# Substitutions in a minibinder against an immunity protein 30 domain

The target is an immunity protein 30 domain-containing protein from Pseudomonadota.

Target sequence: MIMDDRDVELWGRLKCAFRDYVVQRIDFVKNPSAISLIQKAFGVPEDRALAIELVSLYPNEDRIVFFRQLISMASYVNGFAEECRDLILDLPRDWVMGNIEFEIEKMLIDGGYEEYRCLLELCYKLDKNLMTTLARRALDSSDEDIKEAGEDFLYR

Starting binder: GKERVLELADEIFERHDLSRDAKMALRRLRKLEGASDEKFDEALWNLLFAIAKSLGIDLAGIAYPLKELIDENPEATAEDYQKRFDEIIREQ

Here is the predicted structure of the unmutated complex.
Amino acid sequence: MIMDDRDVELWGRLKCAFRDYVVQRIDFVKNPSAISLIQKAFGVPEDRALAIELVSLYPNEDRIVFFRQLISMASYVNGFAEECRDLILDLPRDWVMGNIEFEIEKMLIDGGYEEYRCLLELCYKLDKNLMTTLARRALDSSDEDIKEAGEDFLYR
Amino acid sequence: GKERVLELADEIFERHDLSRDAKMALRRLRKLEGASDEKFDEALWNLLFAIAKSLGIDLAGIAYPLKELIDENPEATAEDYQKRFDEIIREQ
């Protein structure tokens, strides 16, 4: 199949941009400040997609430095919660299980319906016992929406 | 203004069967109407990203262009924003 000149040029421009990004990305992650910059980028909506991509460049064991950011992103609707949940699932399981309850409690201190439902989504993927504990806790809430979330997850 | 953005959101949700996530993001945006502009702006980003995800559209294809339009045209009507939203959807 023969591409016309417009198609060749279109692909060529895309390849150039991709190669430049890859070079810049390699240089960026070598920067001693890279982890701190990525952590801050999660707090800027326009930067979230890039932050997530950069996290994926680290070996799974080293990604734990982003755990707080990933849990925060997984705990509400922001367009990237599911990707962040998947990154949490890719972390060393024993480490996650030893650290996640503390972070869940921090999110729930001031959290409402959205946080409960989002954290139930995370726990559902991570560990059935953790999910069941959180869902039963939701049933004790005075908020009818939080109760509904607990019921939904207990009978999934 | 904020009212125009919420009118746009209502129209989008009326025309499309959007996900629970998108509905939760709208609920938060409405709660933040009285909050600082910075908090409302972040909630607006979250809603636009959730709408894009619900529709299966690339975030750069709808969320970034629509947010830019809203920011650059604060006096536009909800119908003007909706017209642009419909154009972007058609282009996908």

All structures and outcomes here reflect how a model predicts the interface, and none comes from an experiment.

## Design 1

The substitution p.Phe49Met is expected to hurt binding. On binder helix 3, the phenylalanine lies against the target's Pro45, Asn78, Gly79 and Phe80, whereas the slimmer methionine reaches only Phe80. The salt bridge from binder Lys53 to target Glu83 also disappears. The starting binder remains the incumbent.

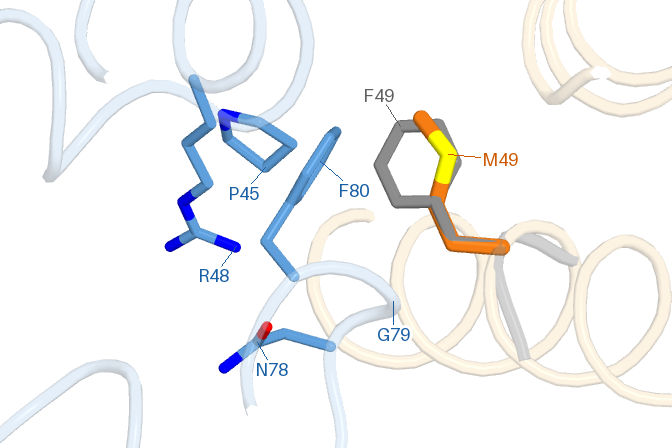
Close-up of p.Phe49Met (old side chain gray, new orange) with target Pro45, Arg48, Asn78, Gly79 and Phe80 in blue. Here and below, any dashes link polar atoms that lie close in one sampled model; some don't hold up in repeat predictions, and the text doesn't count them.

## Design 2

Together, p.Ala25Phe + p.Glu42Val are predicted to diminish binding sharply. The model cannot place this binder reliably. Ala25, on helix 2, had rested against target Val77, and Glu42 had paired with target Arg48. Crowding by the ring, loss of the charge, or both could be responsible.

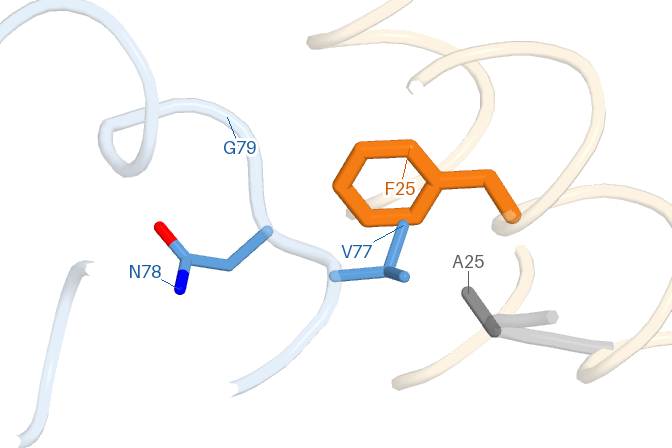
The p.Ala25Phe substitution beside target Val77, Asn78 and Gly79.

## Design 3

Binding is predicted to diminish with p.Asn46Gly. The helix 3 asparagine hydrogen-bonds to target Arg48 and touches Asn78, while glycine only grazes the target's loop and may loosen its own helix. New contacts with target Tyr76 and Pro45 apparently fail to compensate, and binder Arg28 loses its salt bridge to Glu115.

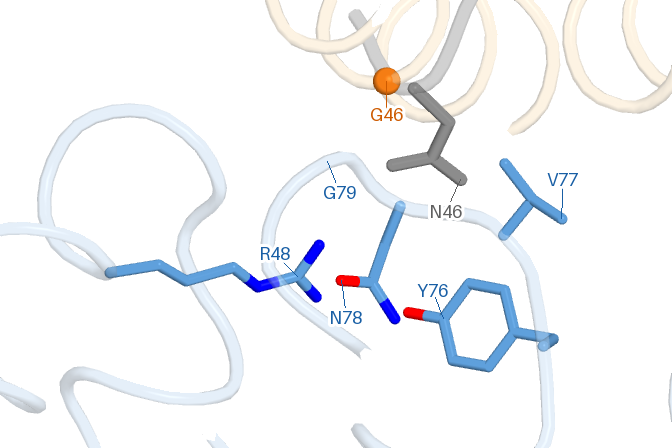
The p.Asn46Gly substitution with target Arg48, Tyr76, Val77 and Asn78.

## Design 4

At the same position, p.Asn46Gln is expected to hurt badly. No dependable binding geometry emerges. Glutamine keeps the amide but adds a carbon, so the space between target Arg48 and Asn78 may be sensitive to side-chain length.

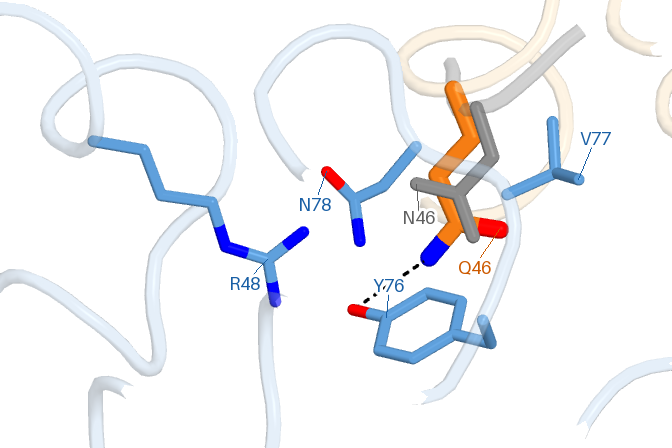
The p.Asn46Gln substitution near target Arg48, Tyr76, Val77 and Asn78.

## Design 5

The pair p.Ala63Ser + p.Asp80Val is predicted to boost binding. On helix 4, Ser63 meets target Glu46, which alanine did not steadily reach. Binder Tyr64 now touches Glu46 and hydrogen-bonds to Asp47, and Leu59 adds target Gly79. Position 80, on helix 5, stays off the interface, so any effect there is presumably indirect. This design becomes the incumbent.

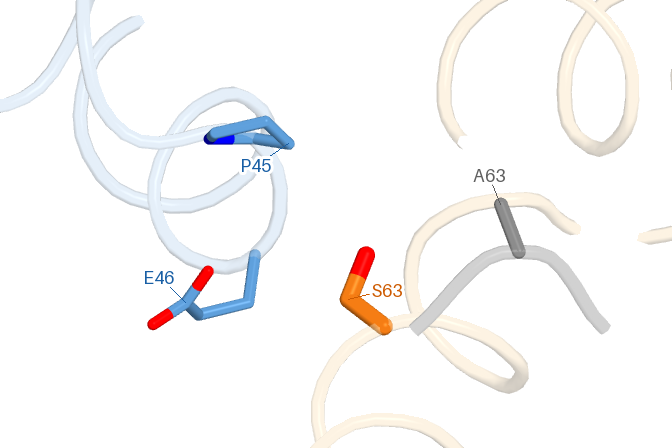
The p.Ala63Ser substitution by target Pro45 and Glu46, with the old binder laid onto the new pose.

## Design 6

With p.Ala60Arg, binding is expected to be hurt severely. The helix 4 alanine only brushes target Ala49, and arginine extends to form a salt bridge with target Glu53. That apparently favorable contact leaves the outcome unexplained.

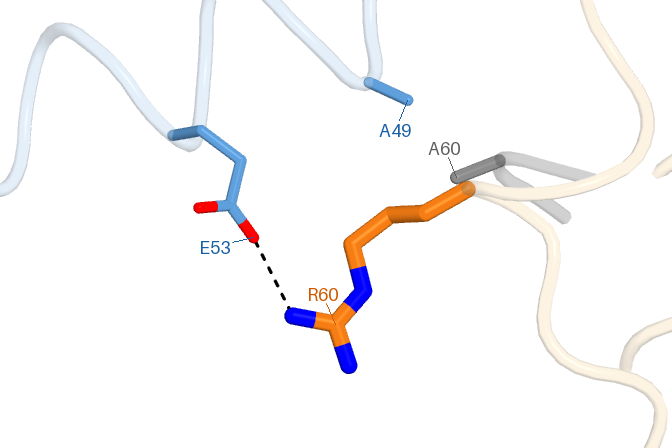
The p.Ala60Arg substitution with target Ala49 and Glu53.

## Design 7

The combination p.Arg27Met + p.Leu59Phe is predicted to diminish binding greatly. Arg27, on helix 2, lies against target Tyr113 and pairs with Asp145, and neutral methionine keeps neither contact. Phe59 touches target Gly79 and Phe80 just as leucine does. The lost salt bridge is a plausible cause, though the substitutions are not separated.

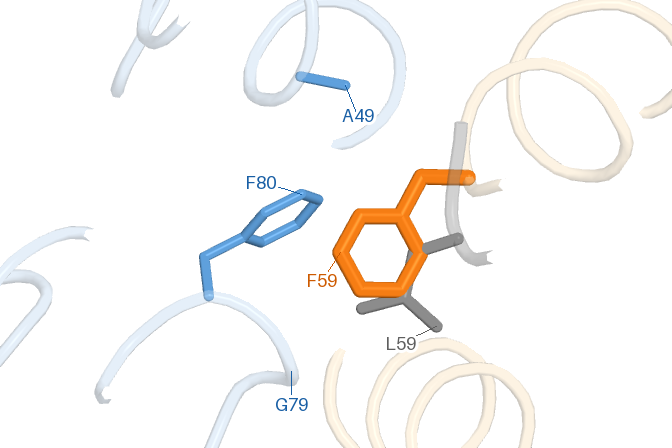
The p.Leu59Phe substitution against target Ala49, Gly79 and Phe80.

## Design 8

Introducing p.Tyr64Asp + p.Lys67Glu is expected to hurt considerably. The binder's placement becomes uncertain. Both original helix 4 residues touch target Glu46, and Tyr64 also hydrogen-bonds to Asp47. Two new carboxylates facing this acidic patch would probably be repelled.

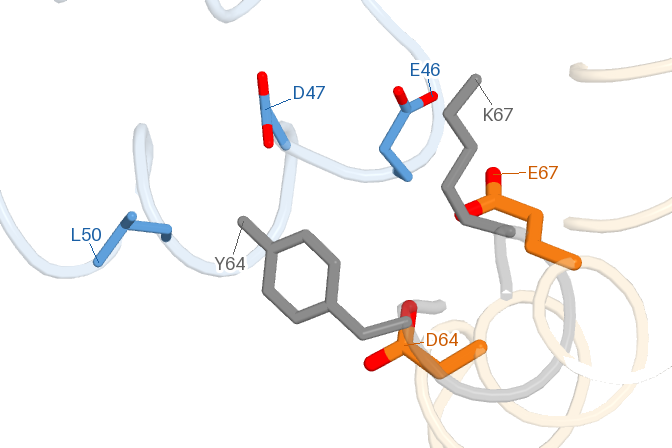
The p.Tyr64Asp + p.Lys67Glu variant laid onto the earlier pose, near target Glu46, Asp47 and Leu50.

## Design 9

On its own, p.Ala25Tyr is predicted to diminish binding steeply. The model settles on no convincing complex. Alanine's methyl group already reaches target Val77, so an aromatic ring probably has no room, which also fits design 2.

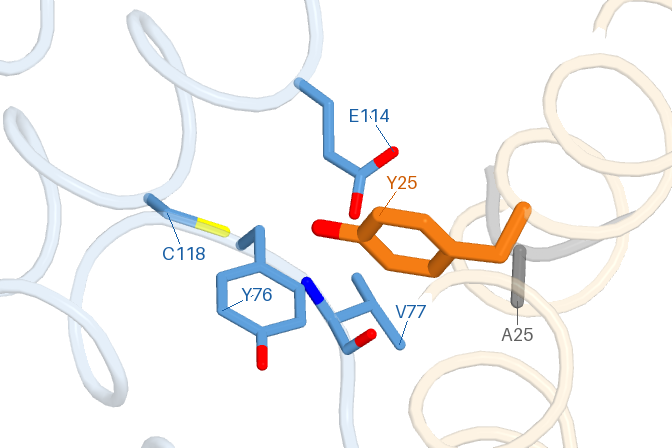
The p.Ala25Tyr variant laid onto the earlier pose, by target Tyr76, Val77, Glu114 and Cys118.

## Design 10

The conservative p.Ile62Val is expected to hurt. Neither side chain at this helix 4 position steadily touches the target, so the contacts offer no explanation. Removing a carbon might weaken the binder's own packing.

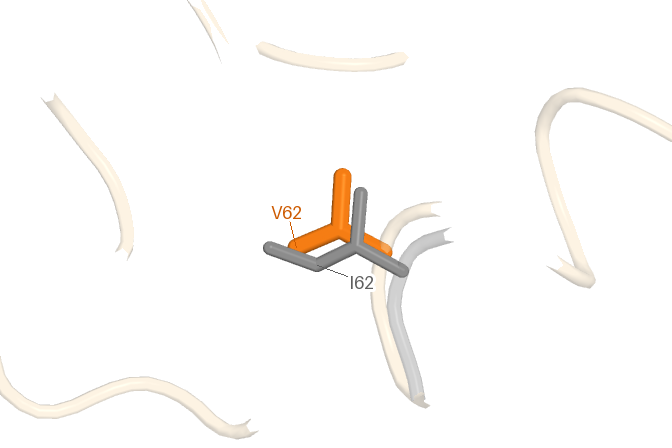
The p.Ile62Val substitution, with no target residue close enough to draw.

## Design 11

Predicted binding is much diminished by p.Ala25Asn + p.Leu59Lys. Both new residues keep the old contacts and add hydrogen bonds to the target backbone, Asn25 at Val77 and Lys59 at Gly79. However, binder Arg27 loses its salt bridge to Asp145, Met24 leaves target Arg117, and Ser63 leaves Glu46. Polar groups beside the nonpolar Val77 and Phe80 may cost more to strip of water than their bonds repay.

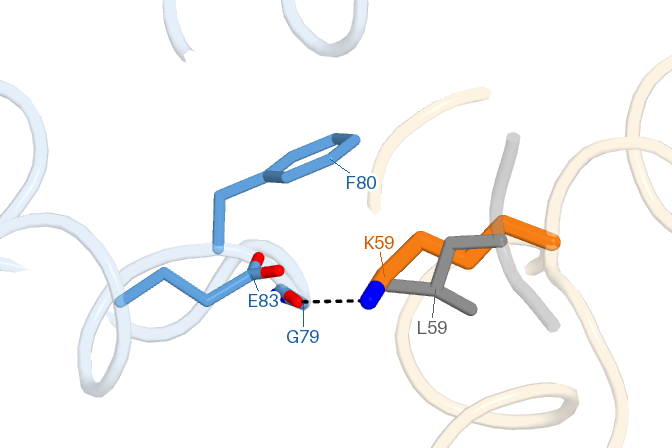
The p.Leu59Lys substitution with target Gly79, Phe80 and Glu83.

## Design 12

On helix 3, p.Glu42Ile + p.Asn46Arg are expected to hurt substantially. No trustworthy pose results. Both original residues engage target Arg48. The pair removes its acidic partner and brings a long, positive side chain close to it, so repulsion or crowding may contribute.

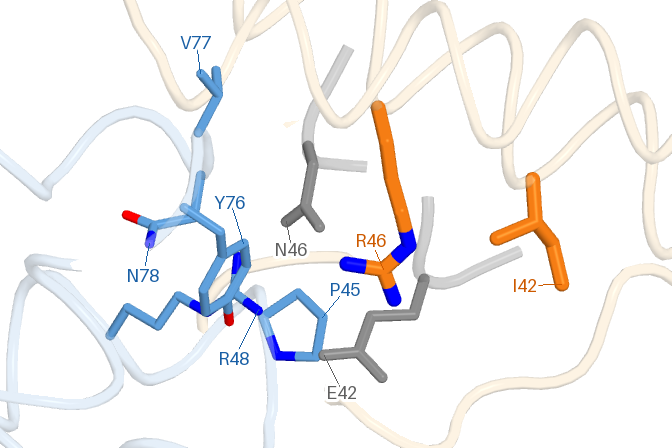
The p.Glu42Ile + p.Asn46Arg variant laid onto the earlier pose, near target Pro45, Arg48, Val77 and Asn78.

## Design 13

Making p.Arg20Ile + p.Arg27Met is predicted to diminish binding markedly. The model loses confidence in where the binder sits. Isoleucine removes a like-charge pairing with target Arg117, but any relief is evidently insufficient. As in design 7, Met27 cannot form a salt bridge with target Asp145, though its share of the loss is unknown.

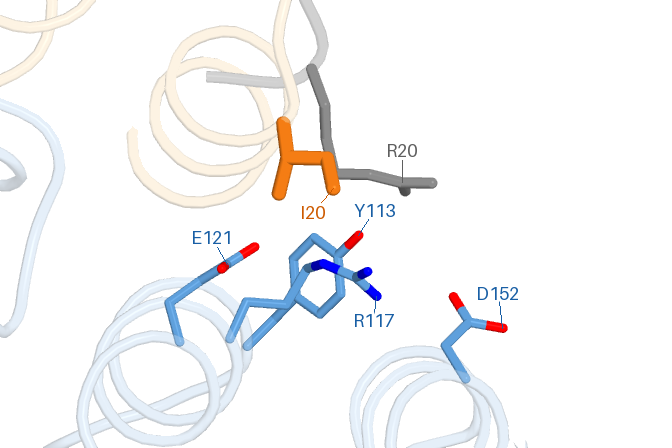
The p.Arg20Ile substitution laid onto the earlier pose, with target Tyr113, Arg117, Glu121 and Asp152.

## Design 14

The reversion p.Ser63Ala is expected to leave binding about the same. Binder positions 63 and 67 lose touch with target Glu46, and Tyr64 loses its hydrogen bond to Asp47, while Phe49 gains Gly79. The serine therefore looks dispensable, which suggests that Val80 accounts for much of the gain in design 5. The incumbent stays, with Ser63.

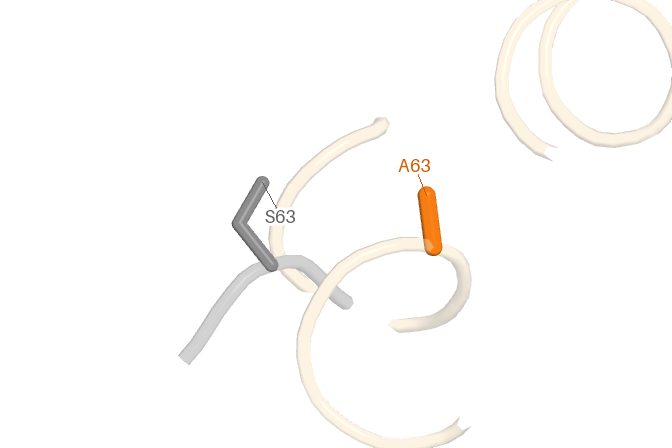
The p.Ser63Ala substitution, with the old binder laid onto the new pose and no target residue near enough to draw.

## Design 15

Binding is expected to be hurt heavily by p.Phe49Trp + p.Lys67Met. Tryptophan trades target Pro45 and Phe80 for Asn78 and Gly79, and Met67 gives up lysine's contact with Glu46. Binder Leu59, Ser63 and Tyr64 also lose contacts. The larger ring may displace helix 4, or the lost positive charge may matter.

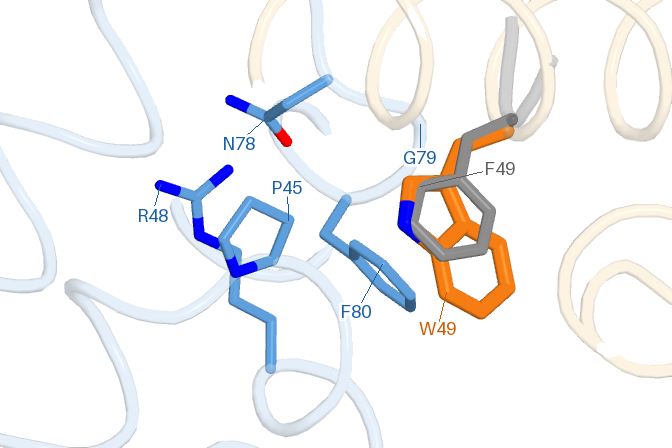
The p.Phe49Trp substitution among target Pro45, Arg48, Asn78, Gly79 and Phe80.

## Design 16

Applied to the present incumbent, p.Phe49Met is predicted to boost binding. Phenylalanine touches target Pro45 and Phe80, whereas methionine only skims Asn78 and Gly79, and binder Glu42 and Asn46 lose their bonds to Arg48. These contacts do not explain the gain. The same substitution is unfavorable in design 1, so its effect seems to depend on the Ser63 and Val80 background. This design is the new incumbent.

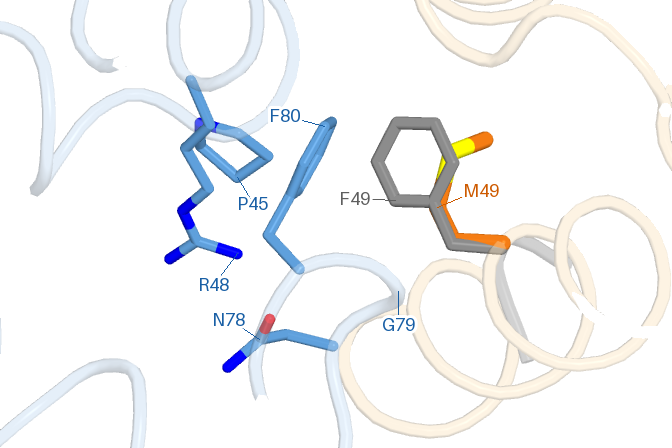
The p.Phe49Met substitution with target Pro45, Arg48, Asn78, Gly79 and Phe80.

## Design 17

The pair p.Arg20Lys + p.Leu59Gly is expected to hurt a great deal. Lys20 sits against target Arg117 much as arginine does, but Gly59 abandons Gly79 and Phe80. Binder Ser63 and Tyr64 lose contacts too, although the bonds to target Arg48 return. Losing leucine's hydrophobic surface and helix stability is the likelier cause, but it is not isolated.

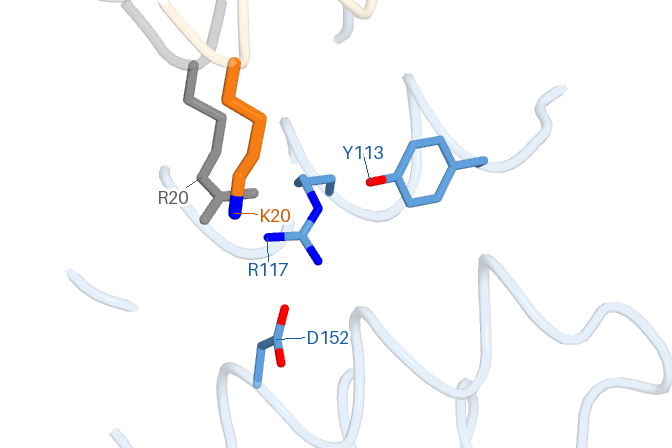
The p.Arg20Lys substitution beside target Tyr113, Arg117 and Asp152.

## Design 18

The single substitution p.Met24Lys is predicted to diminish binding drastically. The complex can no longer be modelled with confidence. On helix 2, methionine nestles among target Val77, Tyr113, Glu114 and Arg117. Lysine has similar reach but would probably bury a charge near Arg117.

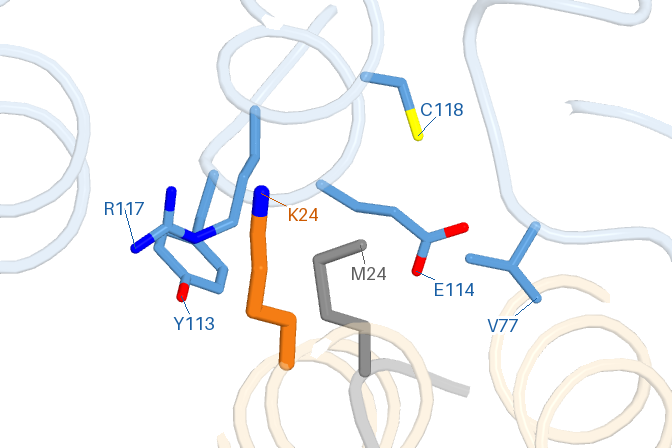
The p.Met24Lys variant laid onto the earlier pose, among target Val77, Tyr113, Glu114 and Arg117.

## The best design

Design 16 is the overall best, carrying p.Phe49Met + p.Ala63Ser + p.Asp80Val. Its interface is confidently modelled, and it is predicted to bind far better than the starting binder.

Final sequence: GKERVLELADEIFERHDLSRDAKMALRRLRKLEGASDEKFDEALWNLLMAIAKSLGIDLAGISYPLKELIDENPEATAEVYQKRFDEIIREQ

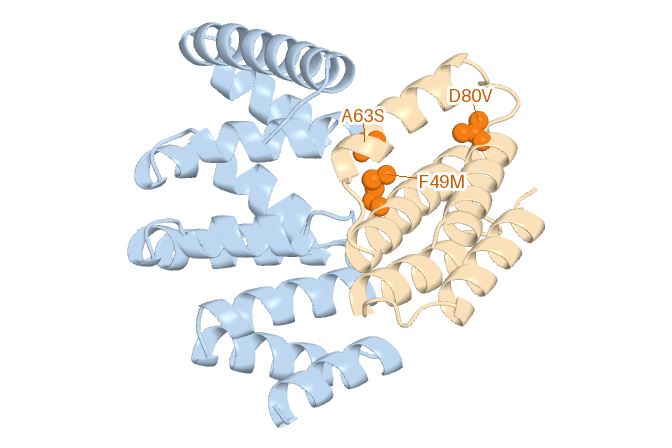
The final complex, with the target pale blue, the binder pale orange and side chains that differ from the start as orange spheres.

## What the target wants from a binder

On binder helix 2, the predictions favor uncharged, flexible Met24 and small Ala25 against target Val77. Arginines at 27 and 28 pair with the target's acids, the first with Asp145 and the second with Glu114 and Glu115.

On helix 3, Trp45 covers target Pro45 and Glu46, and Asn46 is preferred to both glycine and glutamine. Position 49 depends on context, with methionine favored once Ser63 and Val80 are present.

On helix 4, the favored designs keep Leu59 against target Gly79 and Phe80, and Tyr64 and Lys67 at the acidic Glu46 and Asp47 patch, although these positions are varied only in pairs of substitutions. Position 63 accepts serine or alanine. Away from the interface, Ile62 and probably Val80 are favored.

The predictions argue against a charge at 24, rings at 25, arginine at 60 and acids facing target Glu46. An added hydrogen bond or salt bridge does not by itself mean better predicted binding.